# Shaping a minibinder against a DUF3846 domain

A surface that mixes exposed hydrophobic side chains with charged ones poses two problems at once. A binder must cover the nonpolar groups closely enough to displace water, yet leave the neighbouring charges with either solvent or a suitable partner. The site considered here, on a DUF3846 domain-containing protein from Bacillus cereus, is such a surface, and the binder is a 75-residue miniprotein.

Target sequence: MKNYIRVVLVEAGNPEIKIIEKWEHTLDTVQQFVGGMIQPIRVNSSVTLWMNEEGKMQQLEPNFNLLNKEGVPVDTVVGNVIIAGTNSEGDDVSLTDEEIELLQERFINRHMFQL

Starting binder sequence: MTVEFLREDEDATYYRLTFAGETFTLRVRYDENLRLWRIIFRLDGSDDWYMATAPSPRGVFTAARRFLERRRALQ

Computed backbone of the complex, before any changes:
Amino acid sequence: MKNYIRVVLVEAGNPEIKIIEKWEHTLDTVQQFVGGMIQPIRVNSSVTLWMNEEGKMQQLEPNFNLLNKEGVPVDTVVGNVIIAGTNSEGDDVSLTDEEIELLQERFINRHMFQL
Amino acid sequence: MTVEFLREDEDATYYRLTFAGETFTLRVRYDENLRLWRIIFRLDGSDDWYMATAPSPRGVFTAARRFLERRRALQ
Repeated sequence: MKNYIRVVLVEAGNPEIKIIEKWEHTLDTVQQFVGGMIQPIRVNSSVTLWMNEEGKMQQLEPNFNLLNKEGVPVDTVVGNVIIAGTNSEGDDVSLTDEEIELLQERFINRHMFQL
Repeated sequence: MTVEFLREDEDATYYRLTFAGETFTLRVRYDENLRLWRIIFRLDGSDDWYMATAPSPRGVFTAARRFLERRRALQ
């Protein structure tokens, strides 16, 4: 059975984030969207960013900067990003309404993402 | 880094991992949807948990070490 979950897509070059209510969350769709092998970055205990592990080497388009707790840029995210929920077993699950609101708030400045 | 096998169940293999004075329980499983190995680190004595991935079973502990080295460097 294929896994369909609610996610947020953050496409490099697109000023708006997208909420996808039923994203087909498989290796093929995720790899095709990010353009290669994927790596996770945790936003918090229940939200994970998925991006291209080799995006800088592939010279993918800059998307946004990651800021630490002090608001200092510590990394640049390149290429397309999929944001999904993650349960305590490490499974991908739908983002909750509250998590969607958090992400919308965090991307008010579309190019600066506070971790 | 030291790694000790703990147990295996239907879904995952569990290890005790010691790195830089911290002890984790690792839960390692294959994700059929993403076709990758998920490594869940649970820090002993804490609610904290972390995740890394590897493309193959042989790469699991290398991926785990890389994750923990990066985490430590950022602290």

Every structure and every effect on binding described here is computed by a predictive model, and none is measured.

In the starting complex, binder M51 and T53, on strand 5, lie against target P40 and W50, while binder W49 covers target R42, T86, N87 and S88. Binder R27, R29 and R38 form salt bridges with target E89, D91 and D92, respectively. A binder loop spanning N33 and L34 meets target H25 through L27. Each variant is made from the best design so far, called the incumbent, and is compared with it.

## The sheet and the helix

The first variant, R42F, is predicted to be neutral. Binder R42, on strand 4, donates a hydrogen bond to the backbone of target S88, whereas phenylalanine only grazes that residue. The bond apparently contributes little on balance, and the starting design remains the incumbent.

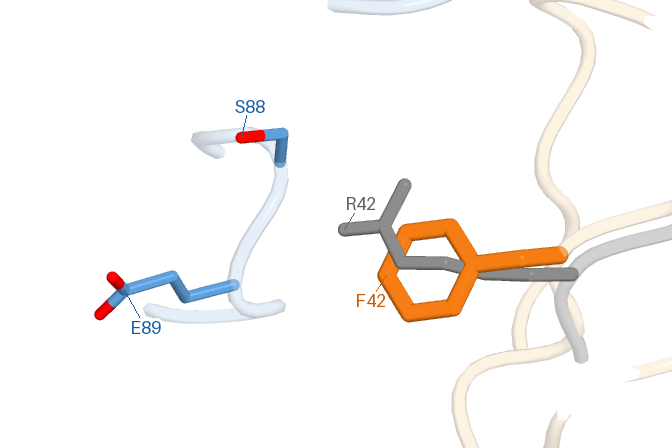
R42F beside target S88 and E89, with the old side chain in gray, the new one in orange and target residues in blue. In every panel, a dashed line is a polar contact in that particular model; the text follows the consensus of the predictions, so the two can differ.

Y50P+R58E also leaves the score about where it was. Binder position 50, on strand 5, only brushes target R42 as either tyrosine or proline, and position 58, in the helix, has no lasting target contact with either charge. Nearby, binder M51 exchanges target W50 for target R42, binder I40 leaves target E89, and binder D31 no longer sits near the like-charged target D92. These shifts bring no net advantage, and neither change is kept.

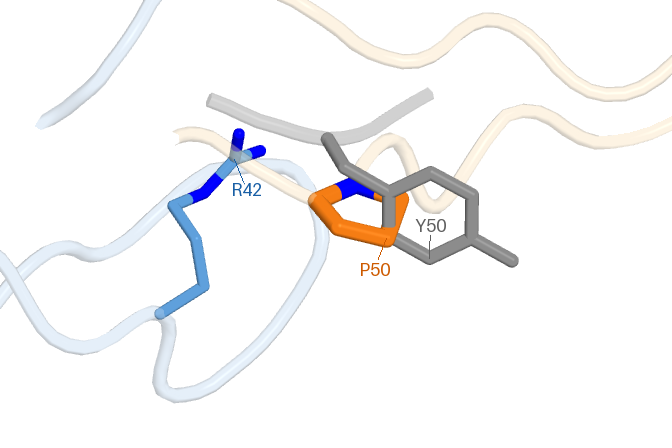
Y50P beside target R42.

With R72A, the modelled interface is essentially as good as before. Neither arginine nor alanine at this helix position makes steady contact with the target. Binder I40 loses its packing on target E89, and binder W49 its packing on target S88, at no evident cost. The incumbent stays.

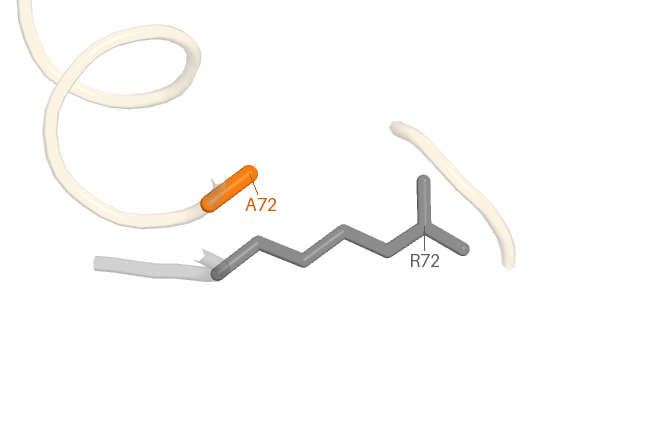
R72A, with no target residue close enough to be drawn.

W49A+T53V gives a predicted gain. Both changes lie on strand 5. The tryptophan had spread over target R42 and T86 through S88, with a backbone hydrogen bond to target R42; the alanine hardly reaches that arginine. Valine keeps threonine's contacts with target P40 and W50 but presents a methyl in place of a hydroxyl, which plausibly suits these nonpolar rings.

The surroundings adjust too. Binder R66 gains a salt bridge with target E53, binder R42 loses its bond to target S88, and binder D31 now lies near target D91 instead of D92. Neither change can be credited alone, but a broad contact has clearly been given up while the prediction improves. Both are carried forward.

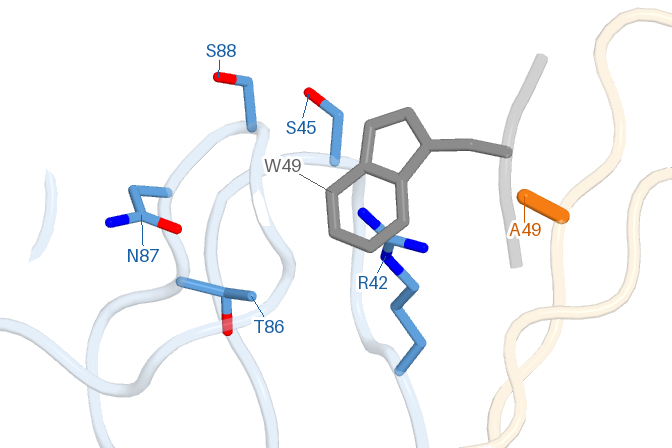
W49A beside target R42, S45, T86, N87 and S88.

W37Y+F41L is superior by the score and becomes the incumbent in turn. Neither strand 4 position contacts the target steadily, before or after, so any effect is probably indirect, perhaps through how the smaller side chains let the binder's sheet settle. Binder R29 gains a salt bridge with target E89, and binder A49 now rests against target R42. The new arrangement also brings the binder's R42 close to the target's R42, placing two positive charges together.

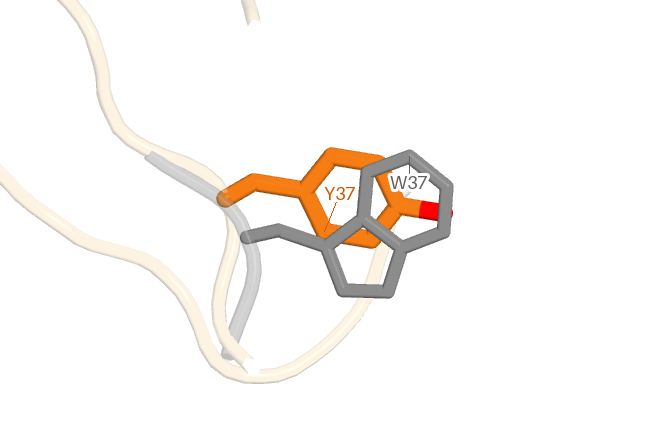
W37Y, with no target residue close enough to be drawn.

## Strand 5 over target P40

M51L+R72A is predicted to be strongly deleterious. In the incumbent, binder M51 sits against target P40 and T48, while R72 has no steady contact. The variant yields no reliable binding arrangement, so its contacts cannot be interpreted. The earlier neutrality of R72A, although in a different background, directs suspicion toward position 51.

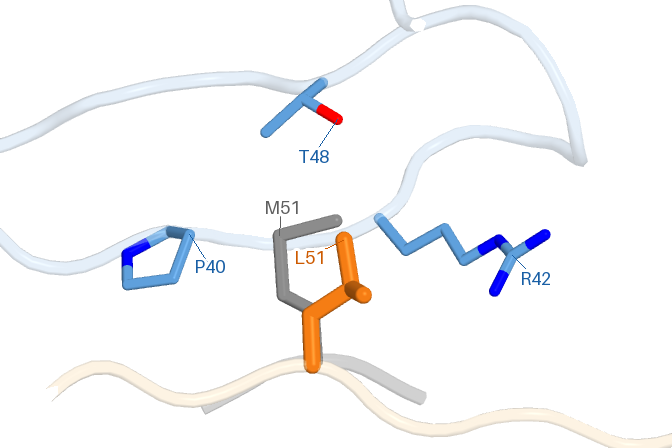
M51L beside target P40, R42 and T48.

M51L alone produces a similarly large predicted loss, and again the model cannot place the binder with confidence. This isolates the effect. Leucine and methionine are both hydrophobic and similar in volume, but methionine is slender and flexible, whereas leucine forks at its gamma carbon. A reasonable inference is that the space over target P40 and T48 accommodates the fork poorly.

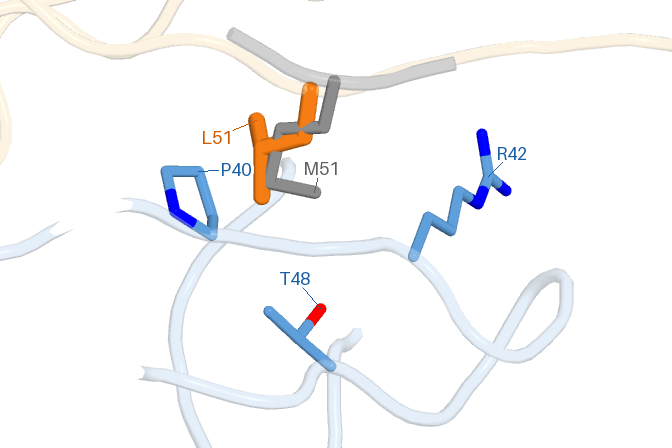
M51L, as a single change, beside target P40, R42 and T48.

Under M51L+F61L, the modelled interface again deteriorates sharply, and the docking is uncertain. Binder F61 lies in the helix, without steady target contact. Shrinking it does not rescue the leucine at 51, and its own effect cannot be separated from that loss.

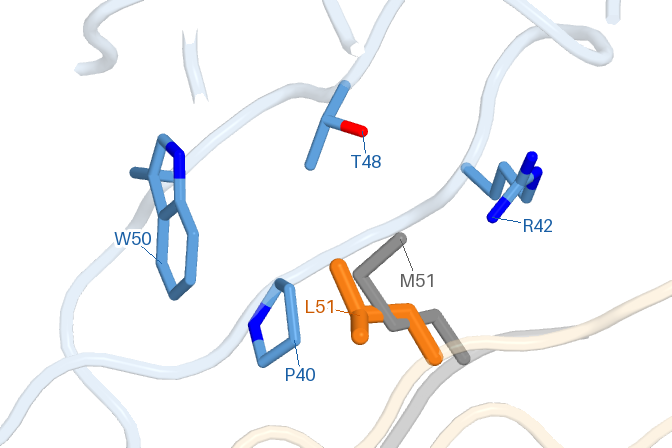
M51L beside target P40, R42, T48 and W50.

Y50P+M51L is inferior by the score, though less drastically. Here a bound arrangement survives: binder L51 touches target P40, R42 and W50, but not T48, and P50 skims target R42 as the tyrosine did. Binder R27 replaces R29 in the salt bridge to target E89, binder A49 loses its packing on target R42, the two R42 side chains separate, and binder D31 approaches target D92. Proline constrains the backbone and may reposition its neighbour enough to make leucine partly tolerable. The incumbent retains M51 and Y50.

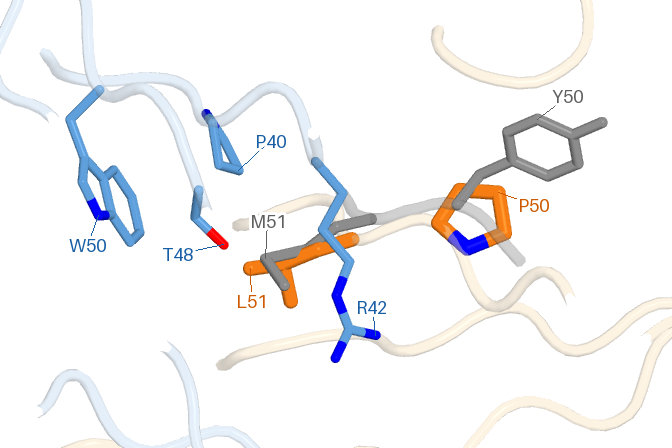
M51L and Y50P beside target P40, R42, T48 and W50.

## The loop and the central strands

N33Q+L34Y brings a large predicted loss, with no dependable model of the complex. In the incumbent, binder N33 lies against target N3 and makes a backbone-to-backbone hydrogen bond with target L27, while L34 nestles among target T26, I38 and W50. Glutamine lengthens one side chain, and tyrosine adds a rigid ring and a hydroxyl to the other. Either could disturb a closely fitted loop, and this variant does not distinguish them.

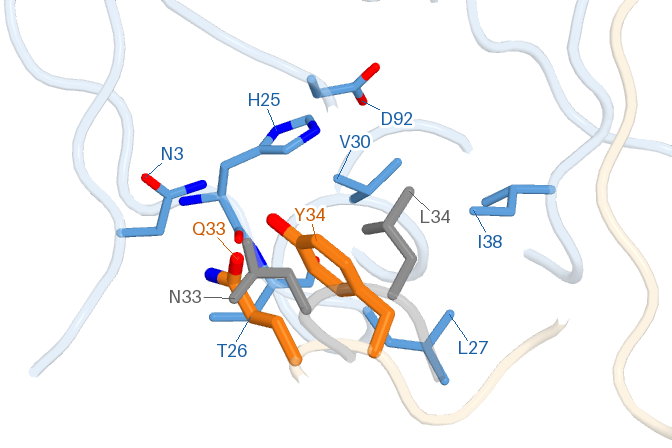
L34Y and N33Q, with the variant laid onto the incumbent's pose, near target N3, H25, T26, L27, V30, I38 and D92.

I40V is predicted to be severely deleterious, leaving the binder without a well-defined placement. The change removes just one methylene group from strand 4, at a position with no steady target contact in the incumbent. The contacts do not explain this result. Isoleucine may support neighbouring binder side chains, but that is conjecture.

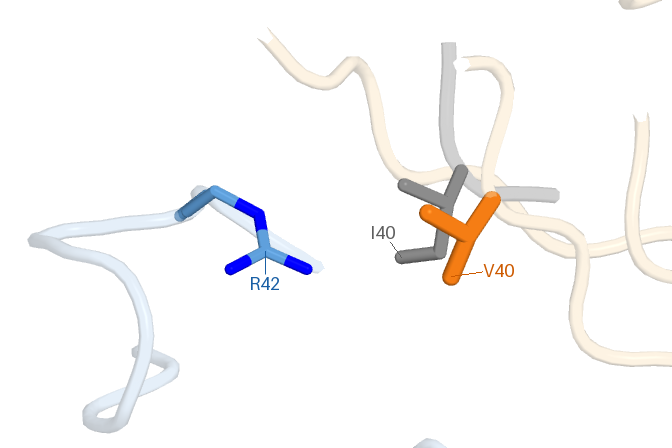
I40V near target R42.

M51Q+P55R is neutral by the score. Glutamine, unbranched at the gamma carbon like methionine, keeps the packing on target P40 and adds a hydrogen bond to target T48. In the loop after strand 5, binder P55 had no steady contact, whereas arginine lies along target M37, bonds to the backbone of target I38 and pairs with target E53. Binder R38 meanwhile loses its packing on target G90.

The result fits the idea that shape matters at position 51, although R55 could be masking a cost of the glutamine. New polar contacts must also repay the cost of removing water, which may be why they yield no net gain. Neither change is adopted.

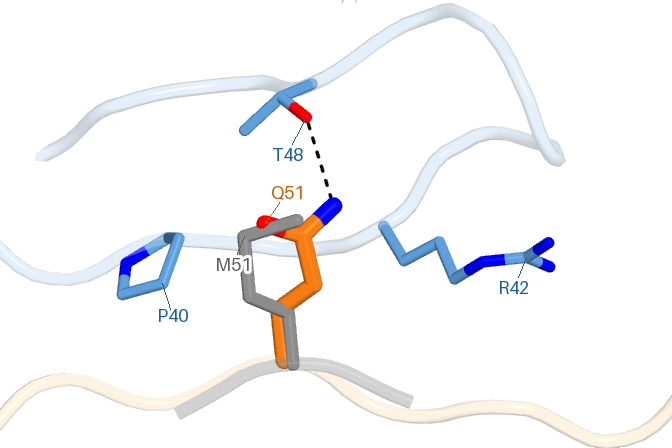
M51Q beside target P40, R42 and T48.

## Charged and polar positions around the patch

R66I+L74S is far inferior by the score, and no convincing complex emerges. Isoleucine cannot reproduce the salt bridge from binder R66 to target E53. Further along the helix, binder L74 only lightly touches target V74, but serine is both less hydrophobic and less favorable to a helix. The lost charge pair is a plausible cause, though the two changes are not separated.

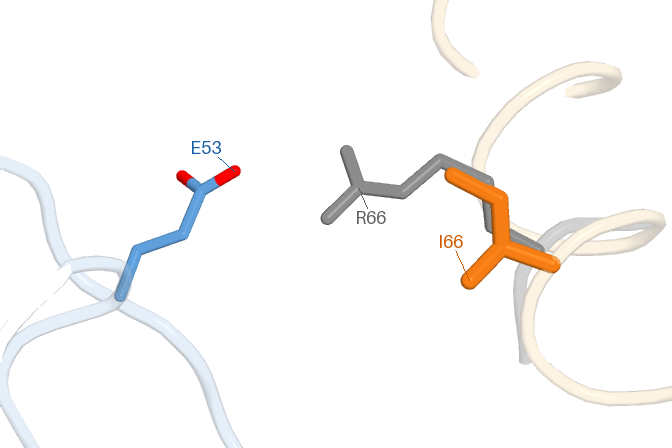
R66I, with the variant laid onto the incumbent's pose, beside target E53.

The modelled interface deteriorates greatly with R38H+M51W, to the point that the binder's position is unresolved. Binder R38 lies against target W50 and G90, donates a hydrogen bond to the G90 backbone and forms a salt bridge with target D92. Histidine is shorter and usually uncharged, so it is unlikely to do all of this. Tryptophan at 51 simultaneously puts a broad, rigid ring over target P40 and T48. Either change could account for the loss.

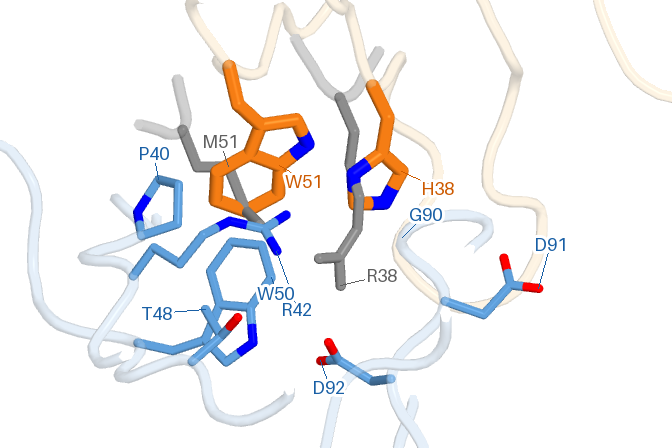
R38H and M51W among target P40, R42, T48, W50, G90, D91 and D92.

R35Y+A49M is likewise predicted to be highly deleterious and gives no trustworthy arrangement. Binder R35, on strand 4, rests on target L27, and tyrosine replaces its flexible, charged chain with a ring. In the incumbent, binder A49 both touches target R42 and makes a backbone hydrogen bond to it. Methionine might crowd that approach, but the starting design accommodated tryptophan here, so size alone is not an established explanation.

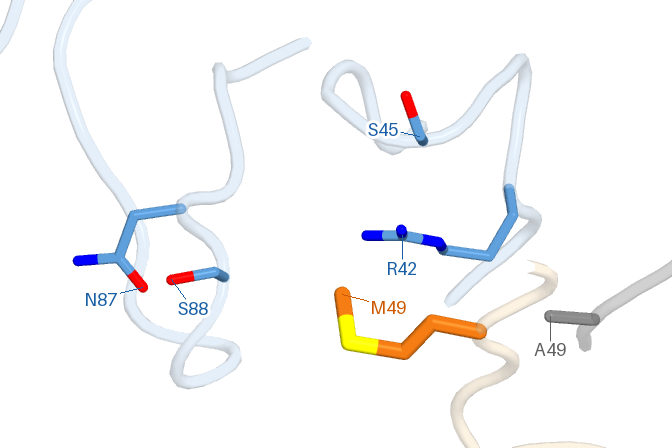
A49M beside target R42, S45, N87 and S88.

R42F, made on the present incumbent, gives a large predicted gain and is kept. Binder R42 no longer bonds to target S88 as it did at the start, and instead lies near the like-charged target R42. Phenylalanine makes no steady target contact, but it removes that charge, and binder M51 now packs against target R42. Relief of repulsion is the likely explanation. It also fits the first variant, where the same change was neutral and the arginine had a hydrogen bond to lose with no such clash to relieve. The value of a change depends on its background.

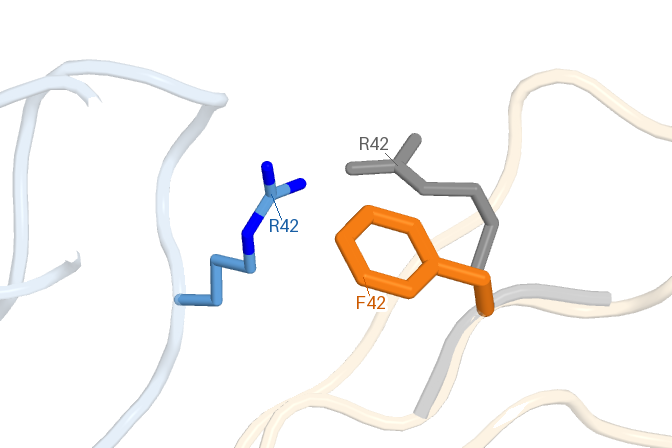
R42F beside target R42.

## The resulting complex

The best design carries W37Y+F41L+R42F+W49A+T53V. It is far superior to the start by the score, and its interface is predicted with confidence.

Final binder sequence: MTVEFLREDEDATYYRLTFAGETFTLRVRYDENLRLYRIILFLDGSDDAYMAVAPSPRGVFTAARRFLERRRALQ

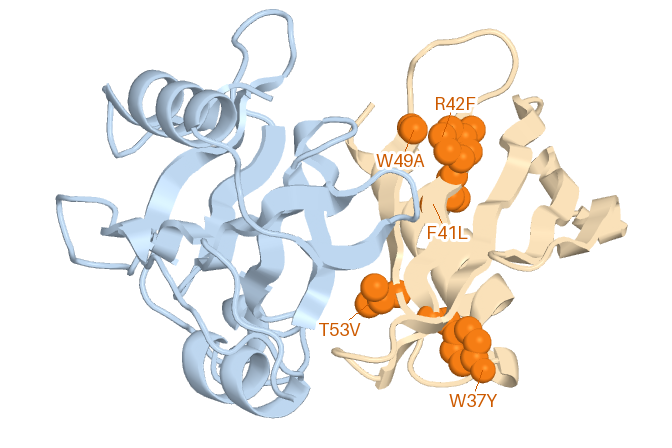
The whole final complex, with the target in pale blue, the binder in pale orange and the side chains that differ from the start as orange spheres.

## What the target asks of a binder

The predictions favor a close fit over target P40, T48 and W50. Binder position 51 carries the clearest evidence: slender methionine suits it, glutamine is tolerated alongside P55R, and leucine is consistently deleterious. Valine at 53 and alanine at 49 are favored as a pair, as are Y37 and L41 away from the contact surface. I40 is best retained, even though it makes no steady target contact.

Around this patch, the predictions favor arginines facing the target's acids: binder R27 and R29 toward target E89, R29 also toward D91, R38 toward D92, and R66 toward E53. The loop is best left with N33 and L34, followed by R35, which in the final complex touches target L27 and pairs with target D28. Support for these residues comes from modelled contacts and combined changes, so their individual contributions remain uncertain.

The features to avoid, according to the predictions, are a positive charge at binder position 42 when it faces target R42, leucine's fork at 51, and the larger pair of side chains tried at 33 and 34. Binder D11 and D31 still lie near target E89 and D91, respectively, and whether removing those like charges would help is untested.